The surface that this binder covers on its target, a SET domain-containing protein from Mucoromycota, consists of a helical stretch, several loops and a little strand. It offers a tryptophan, leucines and prolines for hydrophobic packing, along with several acidic side chains. The binder is a 67-residue minibinder built around β-strands.

Target sequence: MYRDIKPAEAPPGWTPGVVCIDRLIWSPKIPTELKNWFVPKPGAPPPPGTFLNENVNVVGKFNNSPKASRKNVKIKRITDPKHPCCGAYGLFAAQTLTPKQHIIDYLGVVEYRDQYDPKSDYVLRFGPDLSIDAGRYGNEARFCNDFRGVGERPNVCFLNYQDETTKSIRVGIFVQSTKDKIKKGDELLVTYGKSFWTKRGIQLKNTDA

Starting binder sequence: MERVIVYIRGKNVNERIELKVPKGSLIFEFEVEGEKVIVKAPEYKTAYTFAVKVNGKLLKVLVVIRD

Folding the sequences together gives this model.
């Protein structure tokens, strides 16, 4: 339970009982010193060396404000009876999205990875030791469904990235680096990470998914 | 015993080292760039930052005490 959370305005299709947020919530268990390696204080010199490694996939300048992000996506109820999530909600493109584009950040509660809620379906890896859990506090990104059973391949991916403007490290949804645009109205479809599946004992279908 | 994570960053250096130490330890020993490094804290905390020089490189060291 995180006190003094200021909810953001929930968009249409939002889940009752989930708090909509516009920034990451850092668990008080995480020392400020560790947080500062992900969210540098204003005016701090950039750290020496590089953050590009297995934990940061891309570095760049992105149009990643909450306002810009909300123009990219829309939550919609899924009515196609052939869709495995029919009757539930998905995340859809609200405008044309182009390859490698930043779509929206994945927001939630930052916690130590080995202390995540195992019953939550909304936990992503965030660096080697942290996770982001969008189960109780999150944004539109939590509605992005896995591609399996819906399409032949994902059209988006989750990336740990560094924003060059703020120097902060975040997780975002990006358009895959293929030639194909995502058209307005298309569902955004991702592949969940291997560590998520391994910890849950879920065996992923290879090659045919 | 306490689980300790040591994060080390500098020019072309980005390492993570896991240690187990007696509860309340103030001395942390690890290897980076082929060199042994010992850092000493003046009092018990759950996280520490140090600056160390190894092979002519200035490194930032973050020590985080986990349960």
């Amino acid at each position: 339970m995180y006190r003094d959370i200021k909810p953001a305005e929930a968009p249409p299709g939002w889940t009752p009982g989930v708090v909509c947020i516009d920034r990451l919530i850092w668990s008080p268990k995480i020392p400020t010193e560790l947080k500062n390696w992900f969210v540098p204080k204003p005016g701090a010199p950039p750290p020496p060396g590089t953050f590009l490694n297995e934990n940061v996939n891309v570095v760049g300048k992105f149009n990643n404000s909450p306002k810009a992000s909300r123009k990219n996506v829309k939550i919609k109820r899924i009515t196609d009876p052939k869709h495995p999530c029919c009757g539930a909600y998905g995340l859809f493109a609200a405008q044309t999205l182009t390859p490698k584009q930043h779509i929206i950040d994945y927001l939630g509660v930052v916690e130590y990875r080995d202390q995540y809620d195992p019953k939550s379906d909304y936990v992503l890896r965030f660096g080697p030791d942290l996770s982001i859990d969008a189960g109780r506090y999150g944004n539109e990104a939590r509605f992005c469904n896995d591609f399996r059973g819906v399409g032949e391949r994902p059209n988006v991916c989750f990336l740990n990235y560094q924003d060059e403007t703020t120097k902060s490290i975040r997780v975002g949804i990006f358009v895959q680096s293929t030639k194909d645009k995502i058209k307005k109205g298309d569902e955004l479809l991702v592949t969940y990470g291997k560590s998520f599946w391994t910890k849950r004992g879920i065996q992923l279908k290879n090659t045919d998914a | 015993m306490e689980r300790v994570i040591v994060y080390i960053r500098g020019k072309n250096v980005n390492e993570r080292i896991e240690l187990k130490v007696p509860k309340g330890s103030l001395i942390f020993e690890f290897e980076v760039e082929g060199e042994k490094v010992i850092v000493k804290a003046p009092e018990y905390k759950t996280a520490y930052t140090f600056a160390v020089k190894v092979n002519g490189k200035l490194l930032k060291v973050l020590v985080v005490i986990r349960d």

All structures and binding outcomes here are computed predictions, and none comes from a laboratory measurement.

At the start, binder Tyr7, Arg9 and Leu62 gather around target Trp37, while binder Ala47 and Thr49 lie against target Glu33. Binder Arg3 and Arg66 form salt bridges with target Asp114, and binder Arg16 forms one with target Asp129. Each mutant is made from, and compared with, the parent, meaning the best design so far. Mutations always refer to the binder.

Q: What does Y7H+L62S+D67Q do?

A: The mutant ranks far lower, and no reliable binding position emerges. In the parent, Tyr7 on strand 1 and Leu62 on strand 6 both cover target Leu34 and Trp37, and the tyrosine hydrogen-bonds to target Asp129. Smaller, more polar side chains probably undo that hydrophobic patch. Binder Asp67 has no lasting contact to lose.

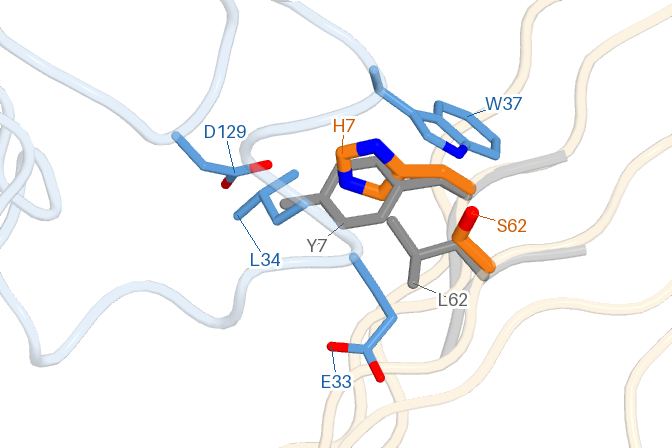
Y7H+L62S overlaid on the parent's pose near target Glu33, Leu34, Trp37 and Asp129, with old side chains gray, new ones orange and target residues blue. The close-ups each come from a single predicted structure, whose polar contacts are dashed; a bond that most other predictions lack is treated as absent in the text.

Q: How does A47N+R66D fare?

A: It is a much poorer predicted binder, with uncertain placement. The parent's loop residue Arg66 rests on target Tyr112 and pairs with target Asp114, so aspartate would set like charges together. Asparagine may also crowd target Pro31 and Glu33, where Ala47 of binder strand 5 fits.

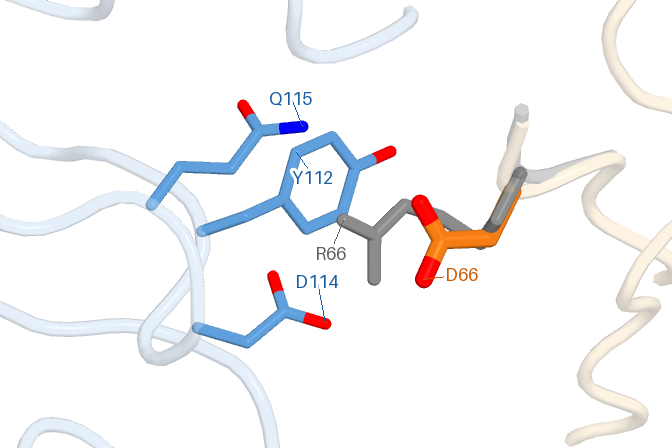
R66D overlaid on the parent's pose beside target Tyr112, Asp114 and Gln115.

Q: What comes of N14M+K20E+S25T?

A: The ranking is essentially unchanged, and the parent stays. On binder strand 2, Asn14 only brushes target Asn53, whereas methionine settles against both Phe51 and Asn53. Binder positions 20 and 25 make no regular contact before or after. Added contact does not automatically improve a design.

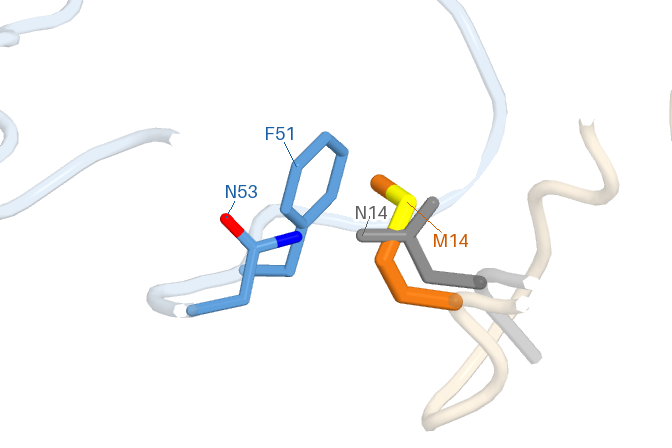
N14M with target Phe51 and Asn53.

Q: What is the effect of G10L+K60E+R66L?

A: The modelled interaction gets much weaker, and its geometry becomes uncertain. Leucine cannot keep the salt bridge from binder Arg66 to target Asp114. Binder Gly10 and Lys60 both graze target Pro48, so new bulk or reversed charge there could also contribute.

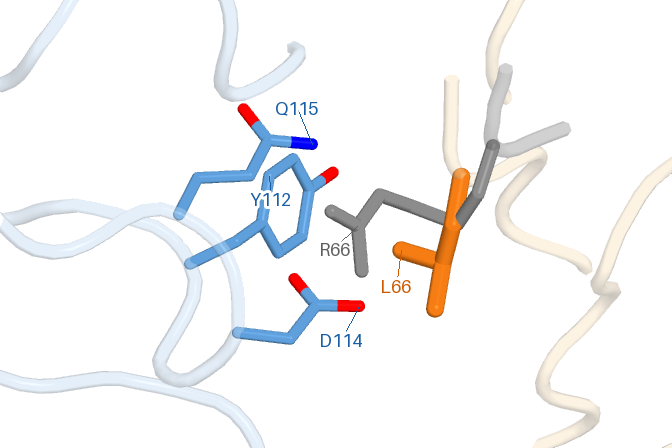
R66L with target Tyr112, Asp114 and Gln115.

Q: How does Y44R+A51R compare?

A: This mutant ranks higher and becomes the parent. Neither binder position, 44 in a loop or 51 on strand 5, contacts the target consistently before or after, so contacts do not explain the gain. Extra positive charge might suit the acidic surface, but that is conjecture.

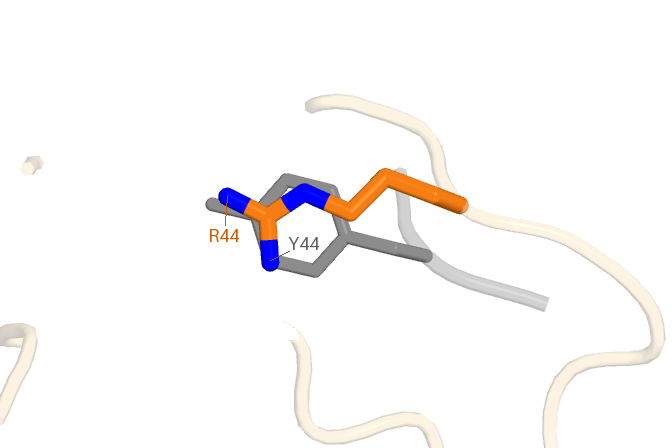
Y44R, with no target residue near enough to draw.

Q: What happens with R16N+K45N+A47Y?

A: Predicted binding is far weaker, with no dependable arrangement of the complex. Arg16 on binder strand 2 lies against target Pro128 and pairs with Asp129, and asparagine lacks both its reach and its charge. Tyrosine may be too large for the site of binder Ala47, while binder Lys45 has only a glancing contact with target Glu33 to lose.

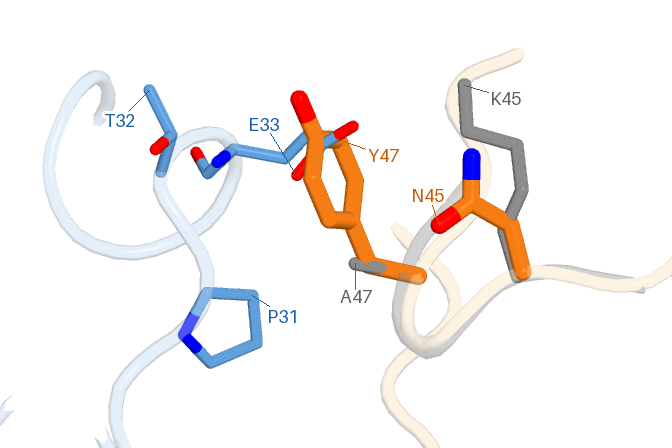
A47Y+K45N overlaid on the parent's pose near target Pro31, Thr32 and Glu33.

Q: Where does E43D+A47P rank?

A: Far lower, and the binder cannot be placed with confidence. E43D is a conservative change at a loop position with no stable contact. Suspicion therefore falls on the proline, which lacks a backbone NH and could distort strand 5 where it meets target Pro31 and Glu33.

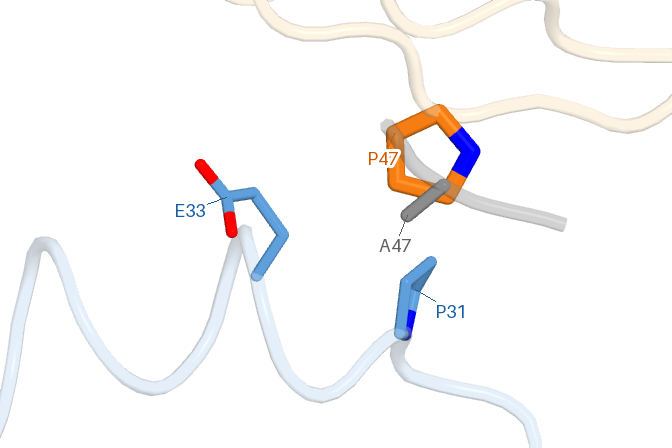
A47P with target Pro31 and Glu33.

Q: What does N14Y+R66W do?

A: It gives a much poorer predicted binder with no settled position. Tryptophan could in principle stack on target Tyr112, but it cannot replace arginine's charge beside target Asp114. Tyrosine also adds bulk where binder Asn14 just skims target Thr50 and Leu52.

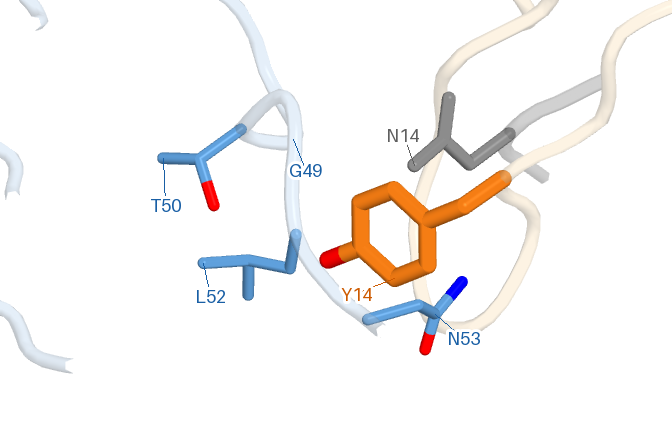
N14Y with target Gly49, Thr50, Leu52 and Asn53.

Q: How does I5Y+I8K+R9Y, all on strand 1, turn out?

A: The modelled interaction weakens sharply, leaving the docking unclear. The parent's Arg9 lies against target Trp37, an aromatic partner that suits a flat, positive group. Binder Ile5 and Ile8 make only marginal contacts, but replacing them could disturb the strand that carries Tyr7.

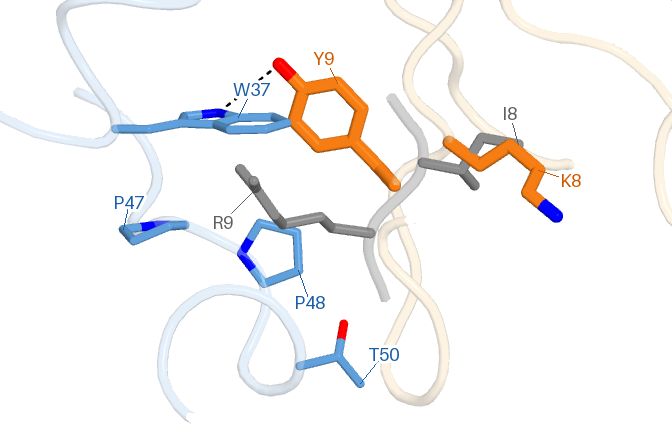
R9Y+I8K with target Trp37, Pro47, Pro48 and Thr50.

Q: What follows from R16K+A47K+T49G?

A: The mutant ranks much lower and has no trustworthy placement. Lysine keeps the charge of binder Arg16 but not its forked end, which suits target Asp129. On binder strand 5, lysine at 47 may be too long despite the nearby target Glu33, and glycine at 49 may loosen the sheet.

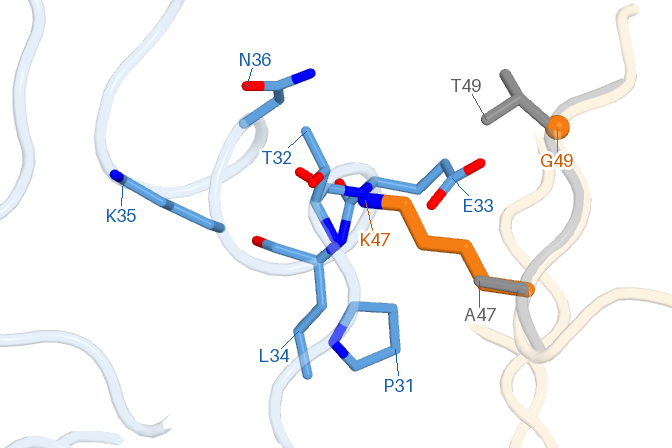
A47K+T49G overlaid on the parent's pose along target Pro31 to Asn36.

Q: What about Y7R+T46I?

A: Predicted binding drops steeply, and no clear complex forms in the model. Arginine might pair with target Asp129, but it gives up the ring that binder Tyr7 lays against target Leu34 and Trp37. That seems a likelier cause than the change at binder Thr46, a loop residue that scarcely reaches target Pro31.

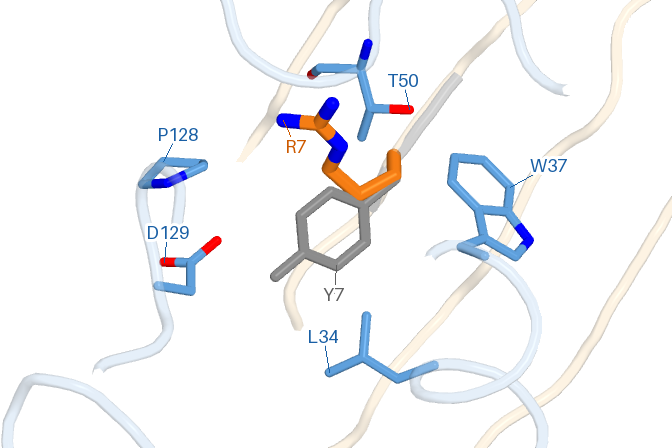
Y7R overlaid on the parent's pose near target Leu34, Trp37 and Asp129.

Q: How does K45H+V61M+L62F fare?

A: It ranks far lower, with its orientation in doubt. Binder Leu62 nestles among target Glu33, Leu34 and Trp37, whereas binder Lys45 and Val61 are peripheral. Phenylalanine is also hydrophobic, so shape may matter at this site, although the mutations are not separated.

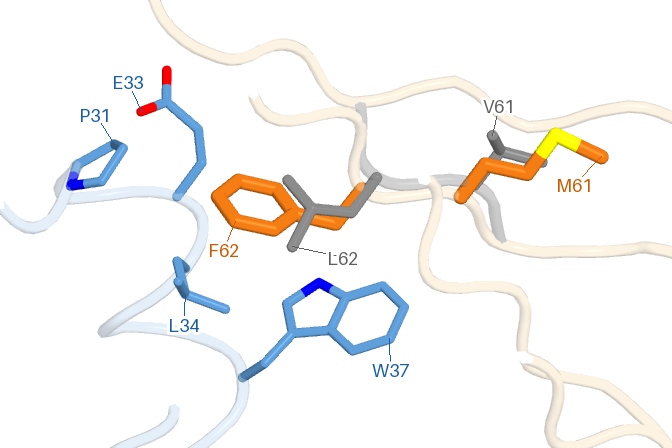
L62F+V61M overlaid on the parent's pose near target Pro31, Glu33, Leu34 and Trp37.

Q: What is the result of R9N+N14F?

A: The mutant is a far poorer predicted binder. Its Asn9 contacts target Trp37 and Pro48, and its Phe14 reaches target Trp37, Thr50 and Phe51. Elsewhere, binder Val64 gains target Pro31 while binder Arg16 loses target Pro128. These contacts do not readily explain so large a drop, though asparagine may be a poor substitute for arginine against the tryptophan.

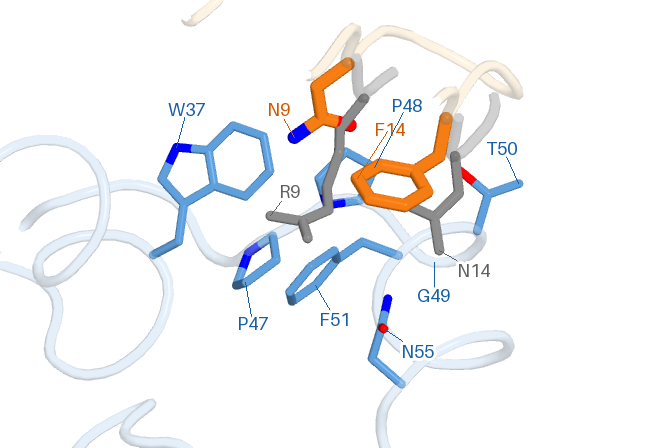
N14F+R9N with target Trp37, Pro48, Thr50 and Phe51.

Q: How does N14Y+T49I+R66Q compare?

A: The modelled interaction gets much weaker. Binder Gln66 still rests on target Tyr112, but a hydrogen bond to target Asp114 replaces the salt bridge, suggesting that the charge matters. Binder Ile49 meets target Glu33 more fully than threonine does, and binder Tyr14 merely grazes target Gly49. Either could share the blame.

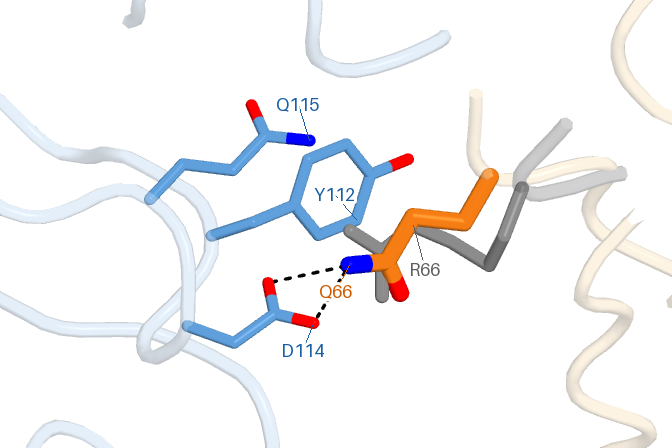
R66Q with target Tyr112, Asp114 and Gln115.

Q: What happens with K11E+P42E+K60D?

A: The modelled interaction gets stronger, and all three mutations carry forward. Binder loop positions 11 and 42 have no persistent contact in either design. On strand 6, Lys60 brushes target Trp37, and the aspartate brushes both Trp37 and Pro48. So small a change leaves the gain unexplained, but the added acids argue against a simple preference for positive charge.

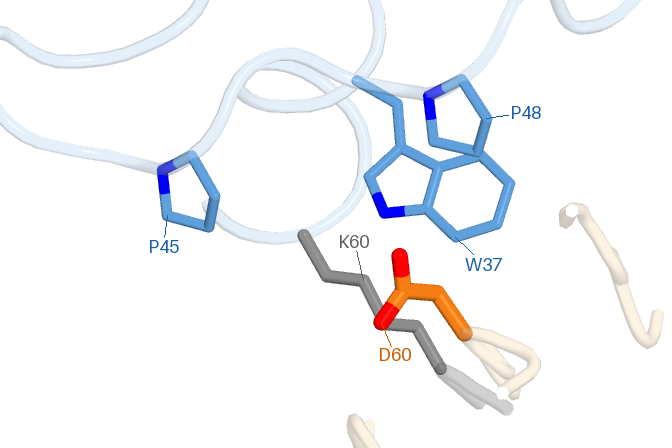
K60D with target Trp37, Pro45 and Pro48.

Q: What does N14S+E35K+T49E do?

A: It makes a better predicted binder, which becomes the parent. Binder Asn14 leans on target Phe51, whereas serine hydrogen-bonds to the backbone of target Asn53, a plausible fit for a short polar side chain beside a loop. Binder Glu49 keeps the contact with target Glu33 despite their like charges, binder Asp60 now sits against target Trp37, and binder position 35 stays out of steady contact. No single mutation can take the credit.

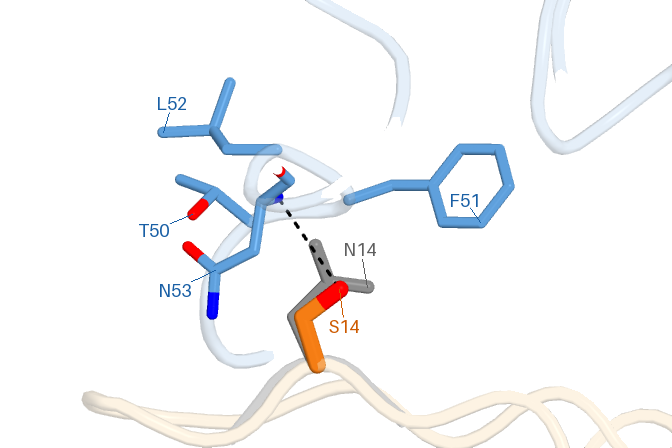
N14S with target Thr50, Phe51, Leu52 and Asn53.

Q: Where does R9W+L62F+R66Y rank?

A: Much lower, and the binder docks differently. Its Trp9 takes over target Glu33, Leu34 and Trp37, which Leu62 covers in the parent, leaving its Phe62 against target Pro31. Binder Tyr66 contacts target Arg113, Asp114 and Asp129 and hydrogen-bonds to the Asp129 backbone. The new aromatic contacts apparently cannot make up for the original packing and the lost salt bridge.

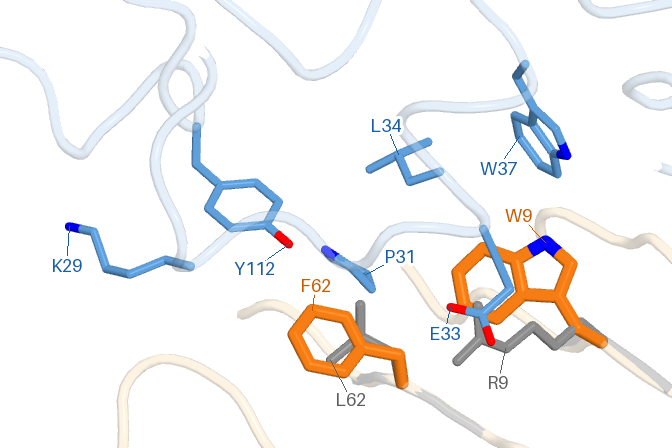
R9W+L62F near target Pro31, Glu33, Leu34 and Trp37, with the parent overlaid on the new pose.

Q: How does E49I+K57E+D60Y turn out?

A: It is a much poorer predicted binder, without a well-defined position. Tyrosine may overfill the space where binder Asp60 meets target Trp37 and Pro48, and isoleucine puts a nonpolar group beside target Glu33. Binder Lys57 has no regular contact in the parent.

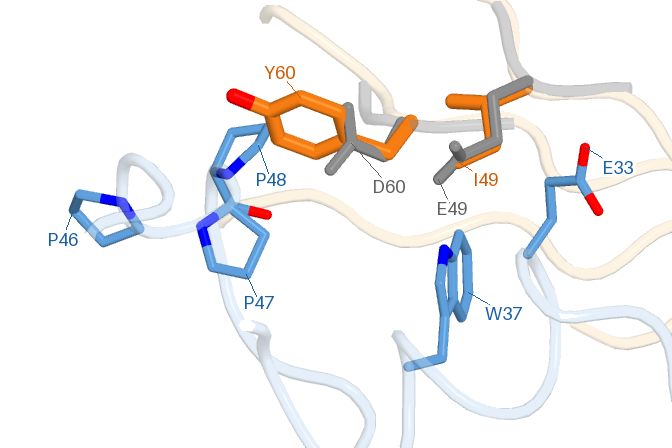
D60Y+E49I overlaid on the parent's pose near target Glu33, Trp37 and Pro48.

The best design overall combines Y44R+A51R, K11E+P42E+K60D and N14S+E35K+T49E. It ranks far higher than the start, and its interface is predicted with confidence.

Final binder sequence: MERVIVYIRGENVSERIELKVPKGSLIFEFEVEGKKVIVKAEERKTAYEFRVKVNGKLLDVLVVIRD

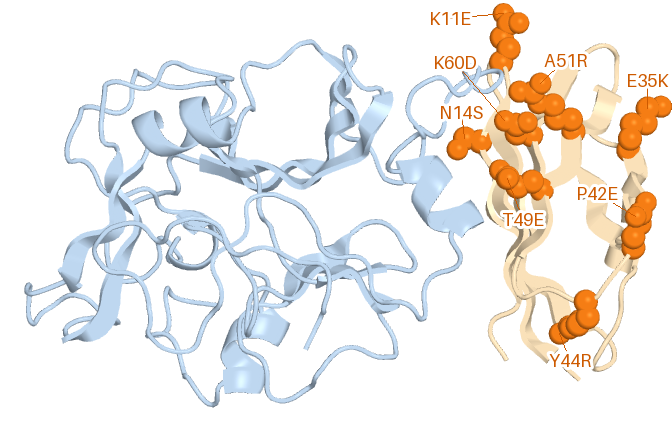
The final complex, with the target pale blue, the binder pale orange and side chains that differ from the start as orange spheres.

The predictions favor a binder that fits closely around target Leu34 and Trp37, using a tyrosine at 7, an arginine at 9 and a leucine at 62. They also favor arginines facing the target's aspartates: binder Arg16 at Asp129, and binder Arg66 at Asp114, which it shares with the never-mutated binder Arg3. Binder position 47 appears to need something as small as alanine against target Pro31 and Glu33.

Around this core, the favored binder residues are polar: Ser14 for the backbone of target Asn53, Glu49 beside target Glu33, and Asp60 beside target Trp37 and Pro48. Every predicted gain leaves the core intact and changes only its rim or positions outside the interface.

The predictions argue against removing the arginines at binder positions 9, 16 and 66, replacing Tyr7 or Leu62, putting a larger residue or proline at 47, and adding aromatic rings at 14 or 60. Since every mutant carries several mutations, these preferences are inferred from combinations, and they are firmest where different substitutions agree, as at 47 and 66.